# Tuning a minibinder against the N-acetyltransferase YjaB

The target, YjaB: MTVVLRAATAGDGAAVAEVYLRSYDTALPDVRRPHTDDEVREYIRHVVIPRGTTWVARAAGSVVGMMVLDGERLGQLYLDPAWRGRGIGDRFVALAKERSPDGLTLWTFQVNAPARRFYERHGFTPTQWTDGDNEEGEPDVRYDWRP

The starting minibinder, 94 residues long: MEEFREEVRRRLELLRRYLSPEDFEEAKEIGREYVRRMGVEEVAELALRGELRLIKDVLDEMLERHGLRDTEEVRETVYVTMLELAVEYLLERR

In silico complex, binder last:
Amino acid sequence: MTVVLRAATAGDGAAVAEVYLRSYDTALPDVRRPHTDDEVREYIRHVVIPRGTTWVARAAGSVVGMMVLDGERLGQLYLDPAWRGRGIGDRFVALAKERSPDGLTLWTFQVNAPARRFYERHGFTPTQWTDGDNEEGEPDVRYDWRP
Amino acid sequence: MEEFREEVRRRLELLRRYLSPEDFEEAKEIGREYVRRMGVEEVAELALRGELRLIKDVLDEMLERHGLRDTEEVRETVYVTMLELAVEYLLERR
Repeated sequence: MTVVLRAATAGDGAAVAEVYLRSYDTALPDVRRPHTDDEVREYIRHVVIPRGTTWVARAAGSVVGMMVLDGERLGQLYLDPAWRGRGIGDRFVALAKERSPDGLTLWTFQVNAPARRFYERHGFTPTQWTDGDNEEGEPDVRYDWRP
Repeated sequence: MEEFREEVRRRLELLRRYLSPEDFEEAKEIGREYVRRMGVEEVAELALRGELRLIKDVLDEMLERHGLRDTEEVRETVYVTMLELAVEYLLERR
């Protein structure tokens, strides 16, 4: 199955939102989502996509993954649960490293062990821990990558 | 121009829901400070050309001074505030 990575366009907003929502609910069932599904859809459509920092992974005629990369900040990386374990995440990280060769930073929740193992495998190291002073109320951890 | 101003205000209203009231107002203050440093005429010119960008070292210094974490929502609030100021400047000169 051929997977293509490309920059998102305005028409991708709905598909990106659904990947985000499905991925979040599967990976983080115990982390509070402070916004309704419709609020998330509106935010992605009107704030995230127009920023021009979103990439999508497409396979079999549909969007199966998304990544937000703003300079060195990897803001979001989500894959459709049915498409995990196929190297799509690896390709997104490779793209991020190519576009920000001097380094990357990201935040992920401390309880998200699969995400943390994924980033550590790609050479990211944890550098800062929090006690959950964020809108989710969930402790997160900063990871940095340097070439 | 008026349609763009309305879109900028919509983006700010969406962002307000993603930040605490204190963080939202502080991020907007960073945006104002950024414009003061660059000059609103230069900011407006860059915005019209689609070339307005936040410079990492400048942003990092401001975030540290204001006690804000470098998040997607904070960065966007700073940026959109700069766009709001640029649009108001352009409209006032008409």

The site on YjaB has a helical face, where Tyr43, His46 and Val47 offer rings and nonpolar surface between the charged Glu42 and Arg51. Nearby strands and loops add Asp70, Glu72, Arg73, Gln76, Trp107 and Asp140. The binder approaches mainly with helix 1, helix 5 and the loop before helix 5. Both proteins have an Asp70 and a Glu72, so watch which chain is meant.

All structures and binding outcomes here come from computation, and none has been measured. Each trial makes one change to the best design so far, called the parent sequence.

## Trial 1: Tyr18 to Thr

What happens when Tyr18, in the binder's helix 1, becomes threonine?

Prediction: Computed binding goes down. The tyrosine rests against the target's His35 and Tyr43, and a small polar side chain probably cannot cover the same surface. The variant has no reliable pose to confirm this.

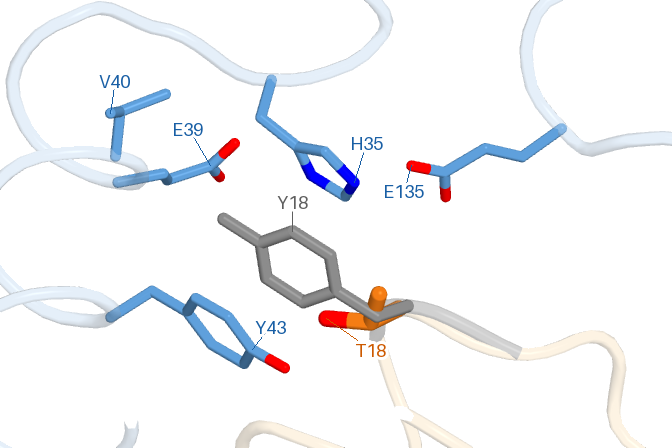
Tyr18 (gray) to Thr (orange), overlaid on the parent's pose, with target residues including His35 and Tyr43 in blue. Each close-up shows one of several predicted models, with close polar atoms joined by dashes; only those that persist from model to model count as bonds in the text.

## Trial 2: Tyr18 to Arg

How does the long, positive arginine fare in place of Tyr18?

Prediction: This variant is expected to be a weaker binder. Its placement is uncertain, but length alone seems a poor substitute for a ring beside the target's His35 and Tyr43.

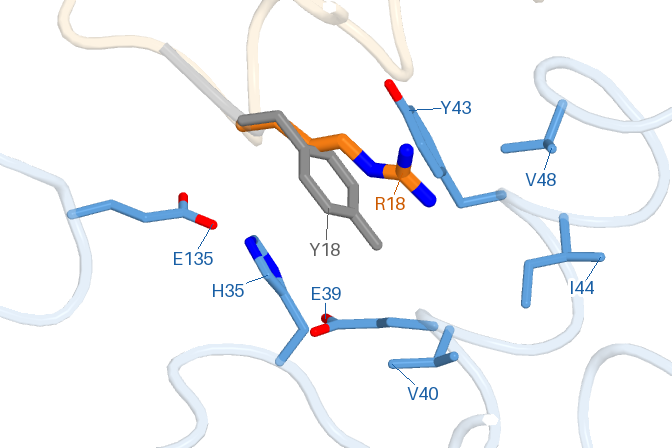
Tyr18 to Arg, overlaid on the parent's pose, with the target's His35, Glu39 and Tyr43.

## Trial 3: Arg75 to Tyr

What if Arg75, in helix 5, becomes tyrosine?

Prediction: Predicted binding is weaker. The arginine forms salt bridges with the target's Asp70 and Glu72 and a hydrogen bond to that aspartate's backbone. The tyrosine's contacts cannot be read with confidence, but a neutral ring has no charge to offer this acidic pair.

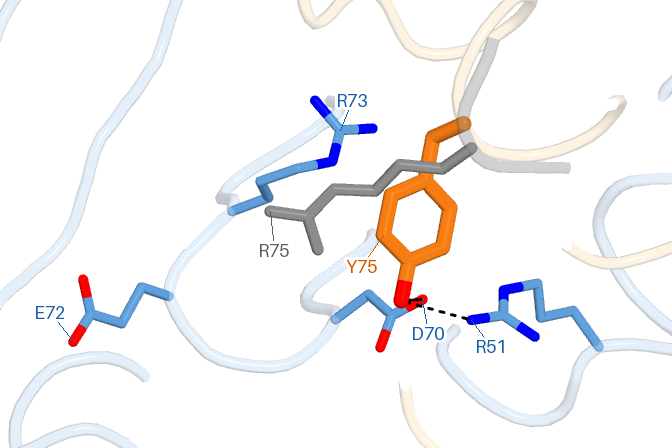
Arg75 to Tyr, with the target's Asp70, Glu72 and Arg73.

## Trial 4: Leu14 to Ile

Does it matter if Leu14, in helix 1, becomes its isomer isoleucine?

Prediction: Computed binding goes up sharply, and Ile14 enters the parent sequence. Both side chains lie against the target's Glu42, Tyr43, His46 and Val47, so the differences show up elsewhere. The binder's Arg11 and Tyr18 gain hydrogen bonds to the target backbone at His46 and Glu39 respectively, and its Arg17 gains a salt bridge with Glu42. Meanwhile, the binder's Leu15 leaves Tyr43, and its Lys56 loses a salt bridge with the target's Glu72.

Isoleucine branches closer to the backbone than leucine, and that shape may seat helix 1 better against the target helix.

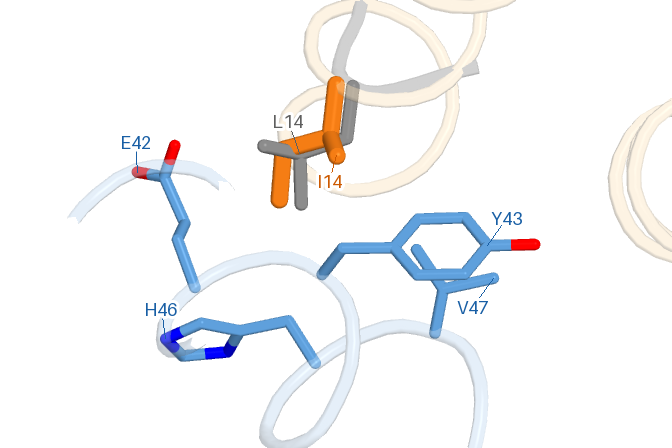
Leu14 to Ile, with the target's Glu42, Tyr43, His46 and Val47.

## Trial 5: Tyr79 to Gln

What does glutamine do in place of Tyr79 in helix 5?

Prediction: The design is expected to be a much weaker binder. The tyrosine leans on the target's Arg51, whereas glutamine finds no lasting partner. The binder's Tyr18 also loses touch with the target's Glu135, and the binder's Glu72 loses a hydrogen bond to the target's Tyr43. A broad ring probably supports the arginine better than a flexible amide can.

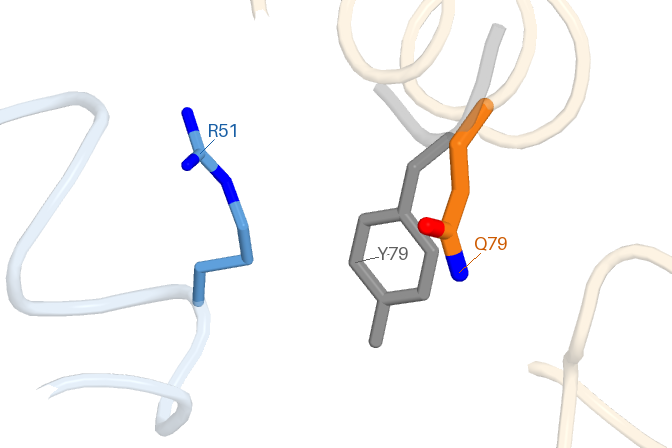
Tyr79 to Gln, with the target's Arg51.

## Trial 6: Ile14 to Met

How does the design respond when Ile14 becomes methionine?

Prediction: Computed binding goes down steeply. Isoleucine fits against the target's Glu42, Tyr43, His46 and Val47, while the methionine variant cannot be placed reliably. Leucine, isoleucine and methionine are all hydrophobic and similar in size, which suggests that shape decides this position.

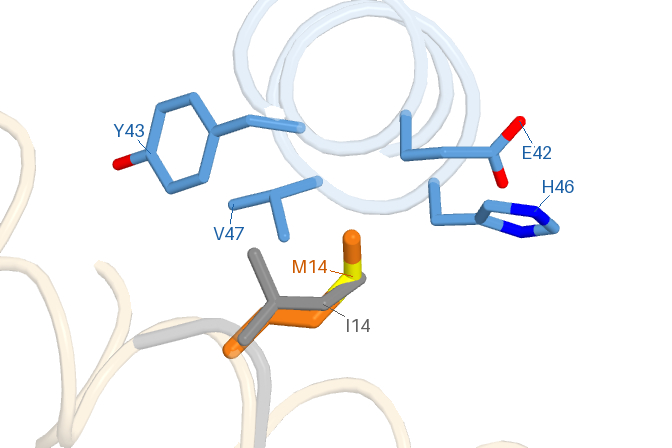
Ile14 to Met, with the target's Glu42, Tyr43, His46 and Val47.

## Trial 7: Tyr18 to Phe

What happens when Tyr18 becomes phenylalanine, the same ring without a hydroxyl?

Prediction: Predicted binding is much stronger, and Phe18 joins Ile14 in the parent sequence. The ring still meets the target's His35 and Tyr43. It gives up the contact with Glu135 and the hydrogen bond to Glu39's backbone, and now rests against Glu39 instead. The binder's Glu73 also comes into contact with the target's Tyr43.

A hydroxyl at an interface must shed water and satisfy a particular geometry. Without it, the ring may settle more comfortably, even at the cost of a hydrogen bond.

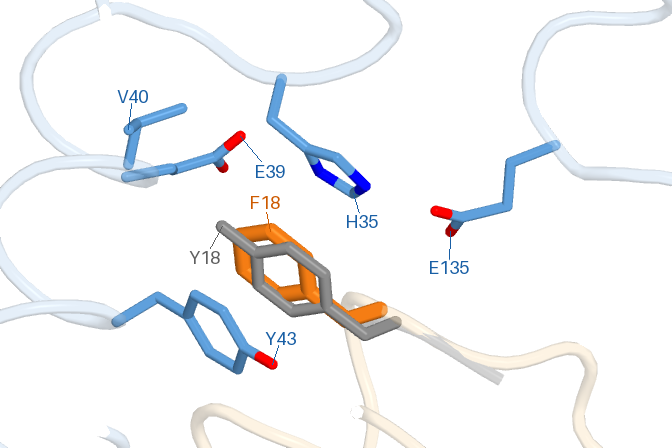
Tyr18 to Phe, with the target's His35, Glu39, Tyr43 and Glu135.

## Trial 8: Phe18 to Lys

What if Phe18 becomes a positively charged lysine?

Prediction: Computed binding goes far down. Lysine could in principle pair with the target's Glu39, but no trustworthy pose emerges. Losing the flat surface against the target's His35, Glu39 and Tyr43 is the likely cost.

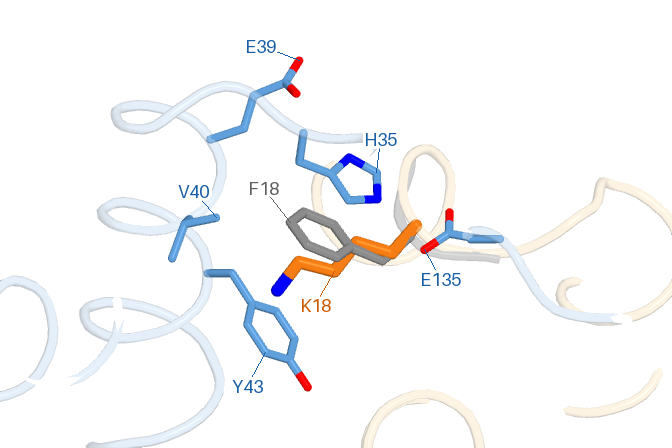
Phe18 to Lys, overlaid on the parent's pose, with the target's His35, Glu39 and Tyr43.

## Trial 9: Arg69 to Trp

How does tryptophan fare in place of Arg69, in the loop before helix 5?

Prediction: A much weaker binder is expected. Arginine does two jobs, lying against the target's Trp107 and forming a salt bridge with its Asp140. Tryptophan does neither and only grazes the target's Gln128 and Asp133. Among other shifts, the binder's Lys56 leaves the target's Glu72. Aromatic bulk apparently cannot replace arginine's reach and charge.

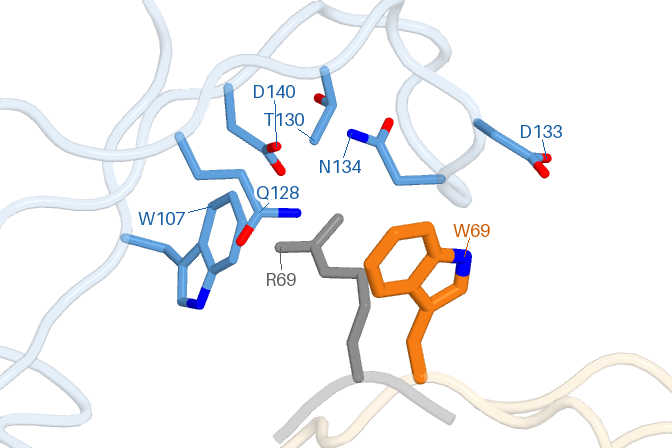
Arg69 to Trp, with the target's Trp107, Gln128, Asp133 and Asp140.

## Trial 10: Phe18 to Leu

What does leucine, another hydrophobic residue, do in place of Phe18?

Prediction: Predicted binding is far weaker. The variant's pose is too uncertain to show what remains of the contacts with the target's His35, Glu39 and Tyr43. Taken with threonine, arginine and lysine, the result suggests that this position needs an aromatic ring.

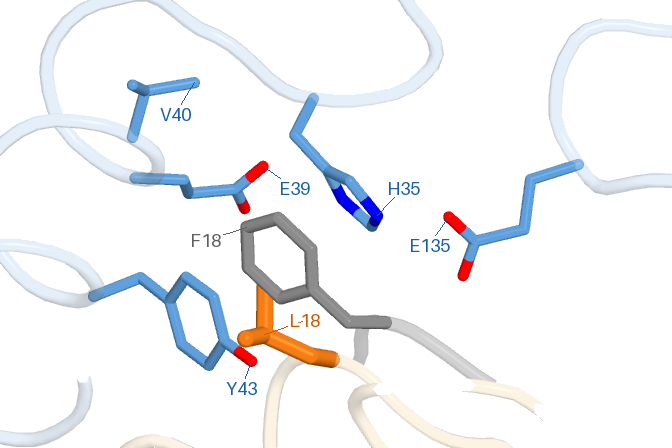
Phe18 to Leu, with the target's His35, Glu39 and Tyr43.

## Trial 11: Glu72 to Trp

What happens when the binder's Glu72, in helix 5, becomes tryptophan?

Prediction: Computed binding goes down by a wide margin. The glutamate makes hydrogen bonds to the target's Tyr43 and Gln76. Tryptophan trades them for contact with Tyr43, Val47, Val48, Arg51 and Val68. Elsewhere, the binder's Arg17 and Glu73 gain hydrogen bonds, while its Arg11 leaves the target's Pro50. The broader contact seems not to repay the loss of glutamate's well-placed polar bonds.

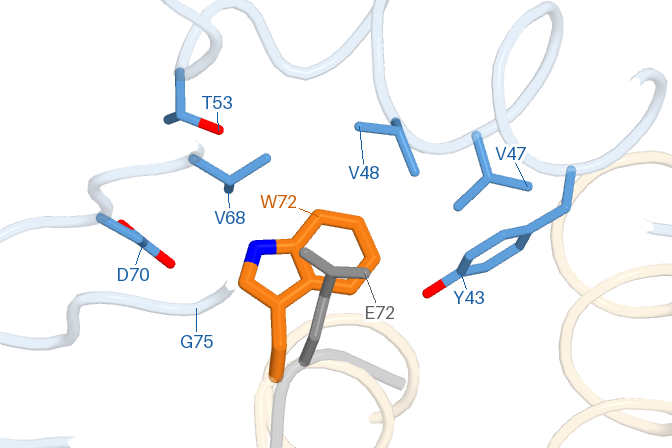
The binder's Glu72 to Trp, with the target's Tyr43, Val47, Val48 and Val68.

## Trial 12: Arg75 to Lys

Does it matter if Arg75 becomes lysine, which has the same charge?

Prediction: The variant is expected to be a far weaker binder. Arginine bridges the target's Asp70 and Glu72 and lies alongside its Arg73, but lysine holds no consistent contact. New interactions elsewhere, including a salt bridge from the binder's Glu72 to the target's Arg51, do not compensate. With tyrosine also disfavored, the site probably needs arginine's forked guanidinium group, which can engage several oxygens at once.

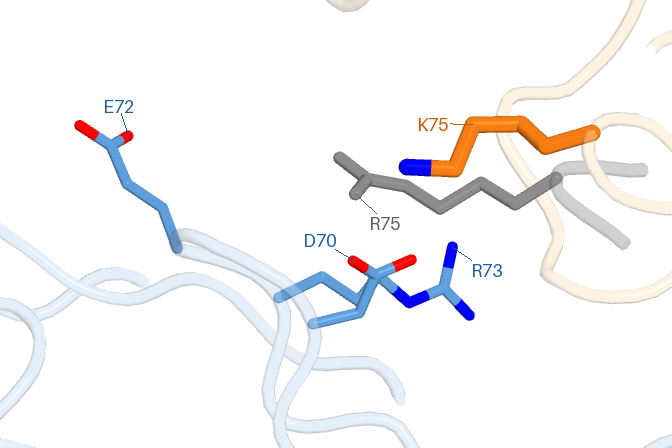
Arg75 to Lys, with the target's Asp70, Glu72 and Arg73.

## Trial 13: Thr71 to Glu

What if Thr71, in the loop before helix 5, becomes glutamate?

Prediction: Predicted binding is much weaker. Either residue only brushes the target's Arg73, so direct contacts do not explain the result. The effect may pass through the binder's neighboring Glu72, which gains a salt bridge with the target's Arg51 but loses its hydrogen bond to Tyr43 and its close fit against Gln76.

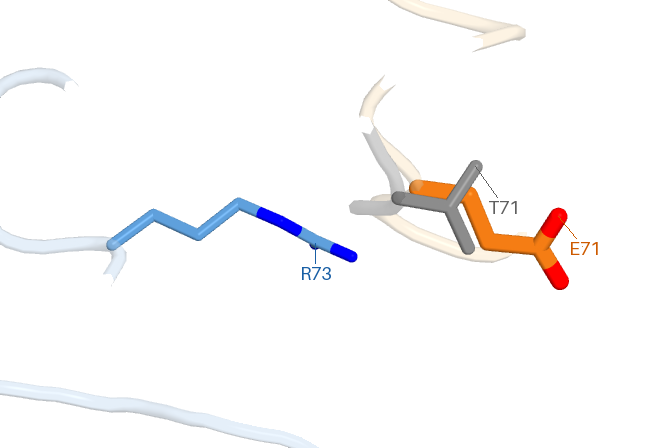
Thr71 to Glu, with the target's Arg73.

## Trial 14: Glu76 to Asp

How does the shorter aspartate fare in place of Glu76 in helix 5?

Prediction: Computed binding goes down. Aspartate keeps the contact with the target's Val47 and the salt bridge with Arg51, but no longer lies snugly along that arginine. The binder's Glu72 again loses its bond to the target's Tyr43. A negative charge held closer to the helix may disturb this polar network.

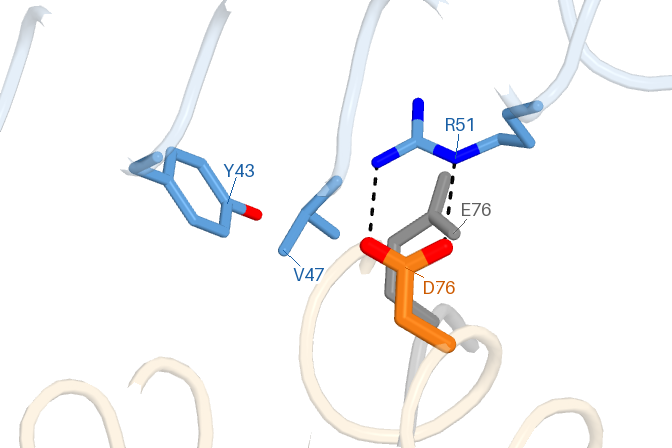
Glu76 to Asp, with the target's Tyr43, Val47 and Arg51.

## Trial 15: Arg69 to Thr

What does threonine do in place of the loop residue Arg69?

Prediction: This design is expected to be a much weaker binder. The contacts with the target's Trp107 and Asp140 disappear with nothing stable in their place, and the binder's Arg11 leaves the target's Val47. As with tryptophan, the likely problem is the loss of a long, positive side chain.

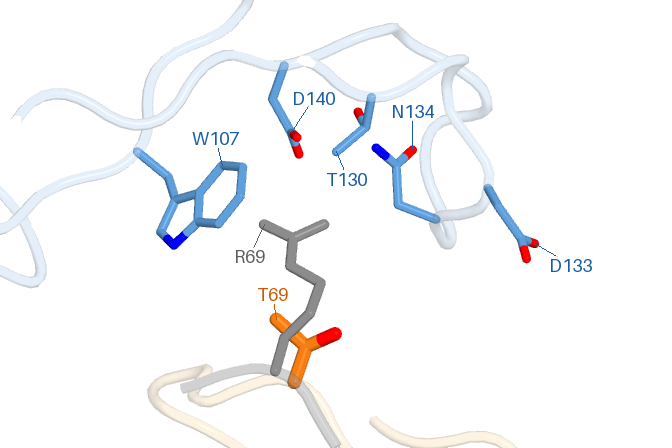
Arg69 to Thr, with the target's Trp107 and Asp140.

## Trial 16: Asp70 to Glu

What happens when the binder's Asp70, in the same loop, lengthens to glutamate?

Prediction: Computed binding goes down sharply. Both acids form a salt bridge with the target's Arg73, but only aspartate also has a backbone hydrogen bond with it. The binder's Arg75 loses its bond to the backbone of the target's Asp70 and its salt bridge with the target's Glu72. The extra carbon may shift the loop, at a cost that new contacts, such as the binder's Asp60 pairing with Arg73, cannot cover.

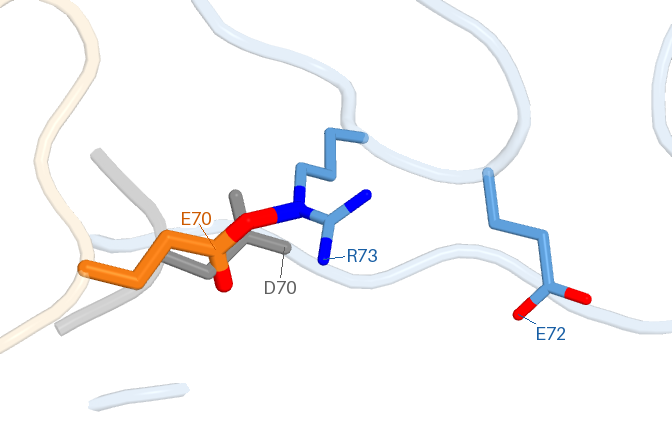
The binder's Asp70 to Glu, with the target's Glu72 and Arg73.

## Trial 17: Glu76 to Asn

What if Glu76 becomes the neutral amide asparagine?

Prediction: Predicted binding is stronger, and Asn76 is carried forward. Asparagine stays against the target's Val47 and exchanges the Arg51 salt bridge for hydrogen bonds to both Arg51 and Tyr43. The binder's Glu73 loses its contact with that tyrosine.

Aspartate is nearly the same size yet lowers computed binding, so shortening alone cannot explain the gain. An amide can both donate and accept hydrogen bonds, and it may sit more easily than a charge beside the nonpolar Val47.

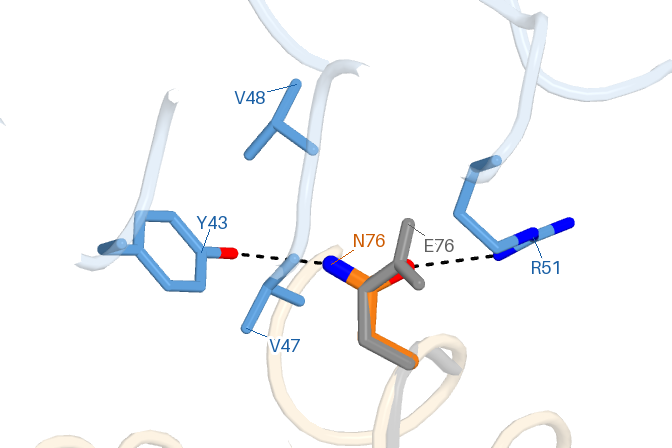
Glu76 to Asn, with the target's Tyr43, Val47 and Arg51.

## The resulting design

The best sequence of the series: MEEFREEVRRRLEILRRFLSPEDFEEAKEIGREYVRRMGVEEVAELALRGELRLIKDVLDEMLERHGLRDTEEVRNTVYVTMLELAVEYLLERR

It carries Leu14 to Ile, Tyr18 to Phe and Glu76 to Asn. Its modelled interface is confident, and its predicted binding is much stronger than that of the starting design.

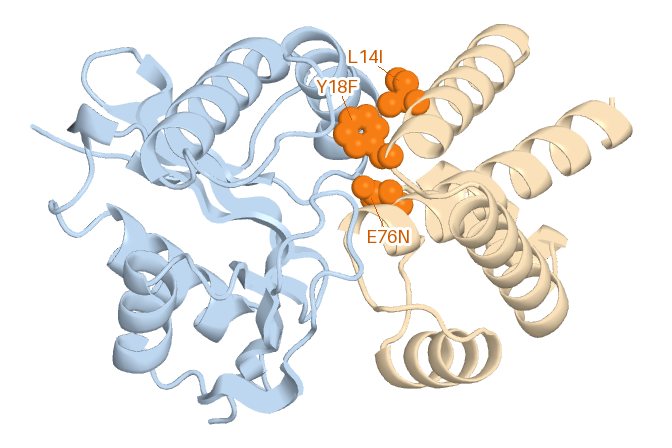
The whole final complex, with YjaB in pale blue, the binder in pale orange, and the binder's Ile14, Phe18 and Asn76 as orange spheres.

## What YjaB wants from a binder

On helix 1, the predictions favor precisely shaped nonpolar side chains. Isoleucine at position 14 suits the target's Tyr43, His46 and Val47 better than leucine or methionine. At position 18, phenylalanine is preferred against the target's His35, Glu39 and Tyr43, ahead of tyrosine and every nonaromatic residue tried.

In the loop, they favor Arg69 to reach the target's Trp107 and Asp140, a short Asp70 to hold the target's Arg73, and threonine over glutamate at position 71.

On helix 5, they favor Glu72 for hydrogen bonds to the target's Tyr43 and Gln76, and Arg75 for the target's Asp70 and Glu72. A neutral amide at position 76 and the ring of Tyr79 suit the target's Arg51.

The predictions argue against replacing well-placed polar groups with bulk, and against disturbing the bond from the binder's Glu72 to the target's Tyr43, whose loss accompanies many of the setbacks. They also warn against treating similar residues as interchangeable: Arg75 to Lys, Asp70 to Glu and Glu76 to Asp all preserve the binder's charge, and all lower computed binding.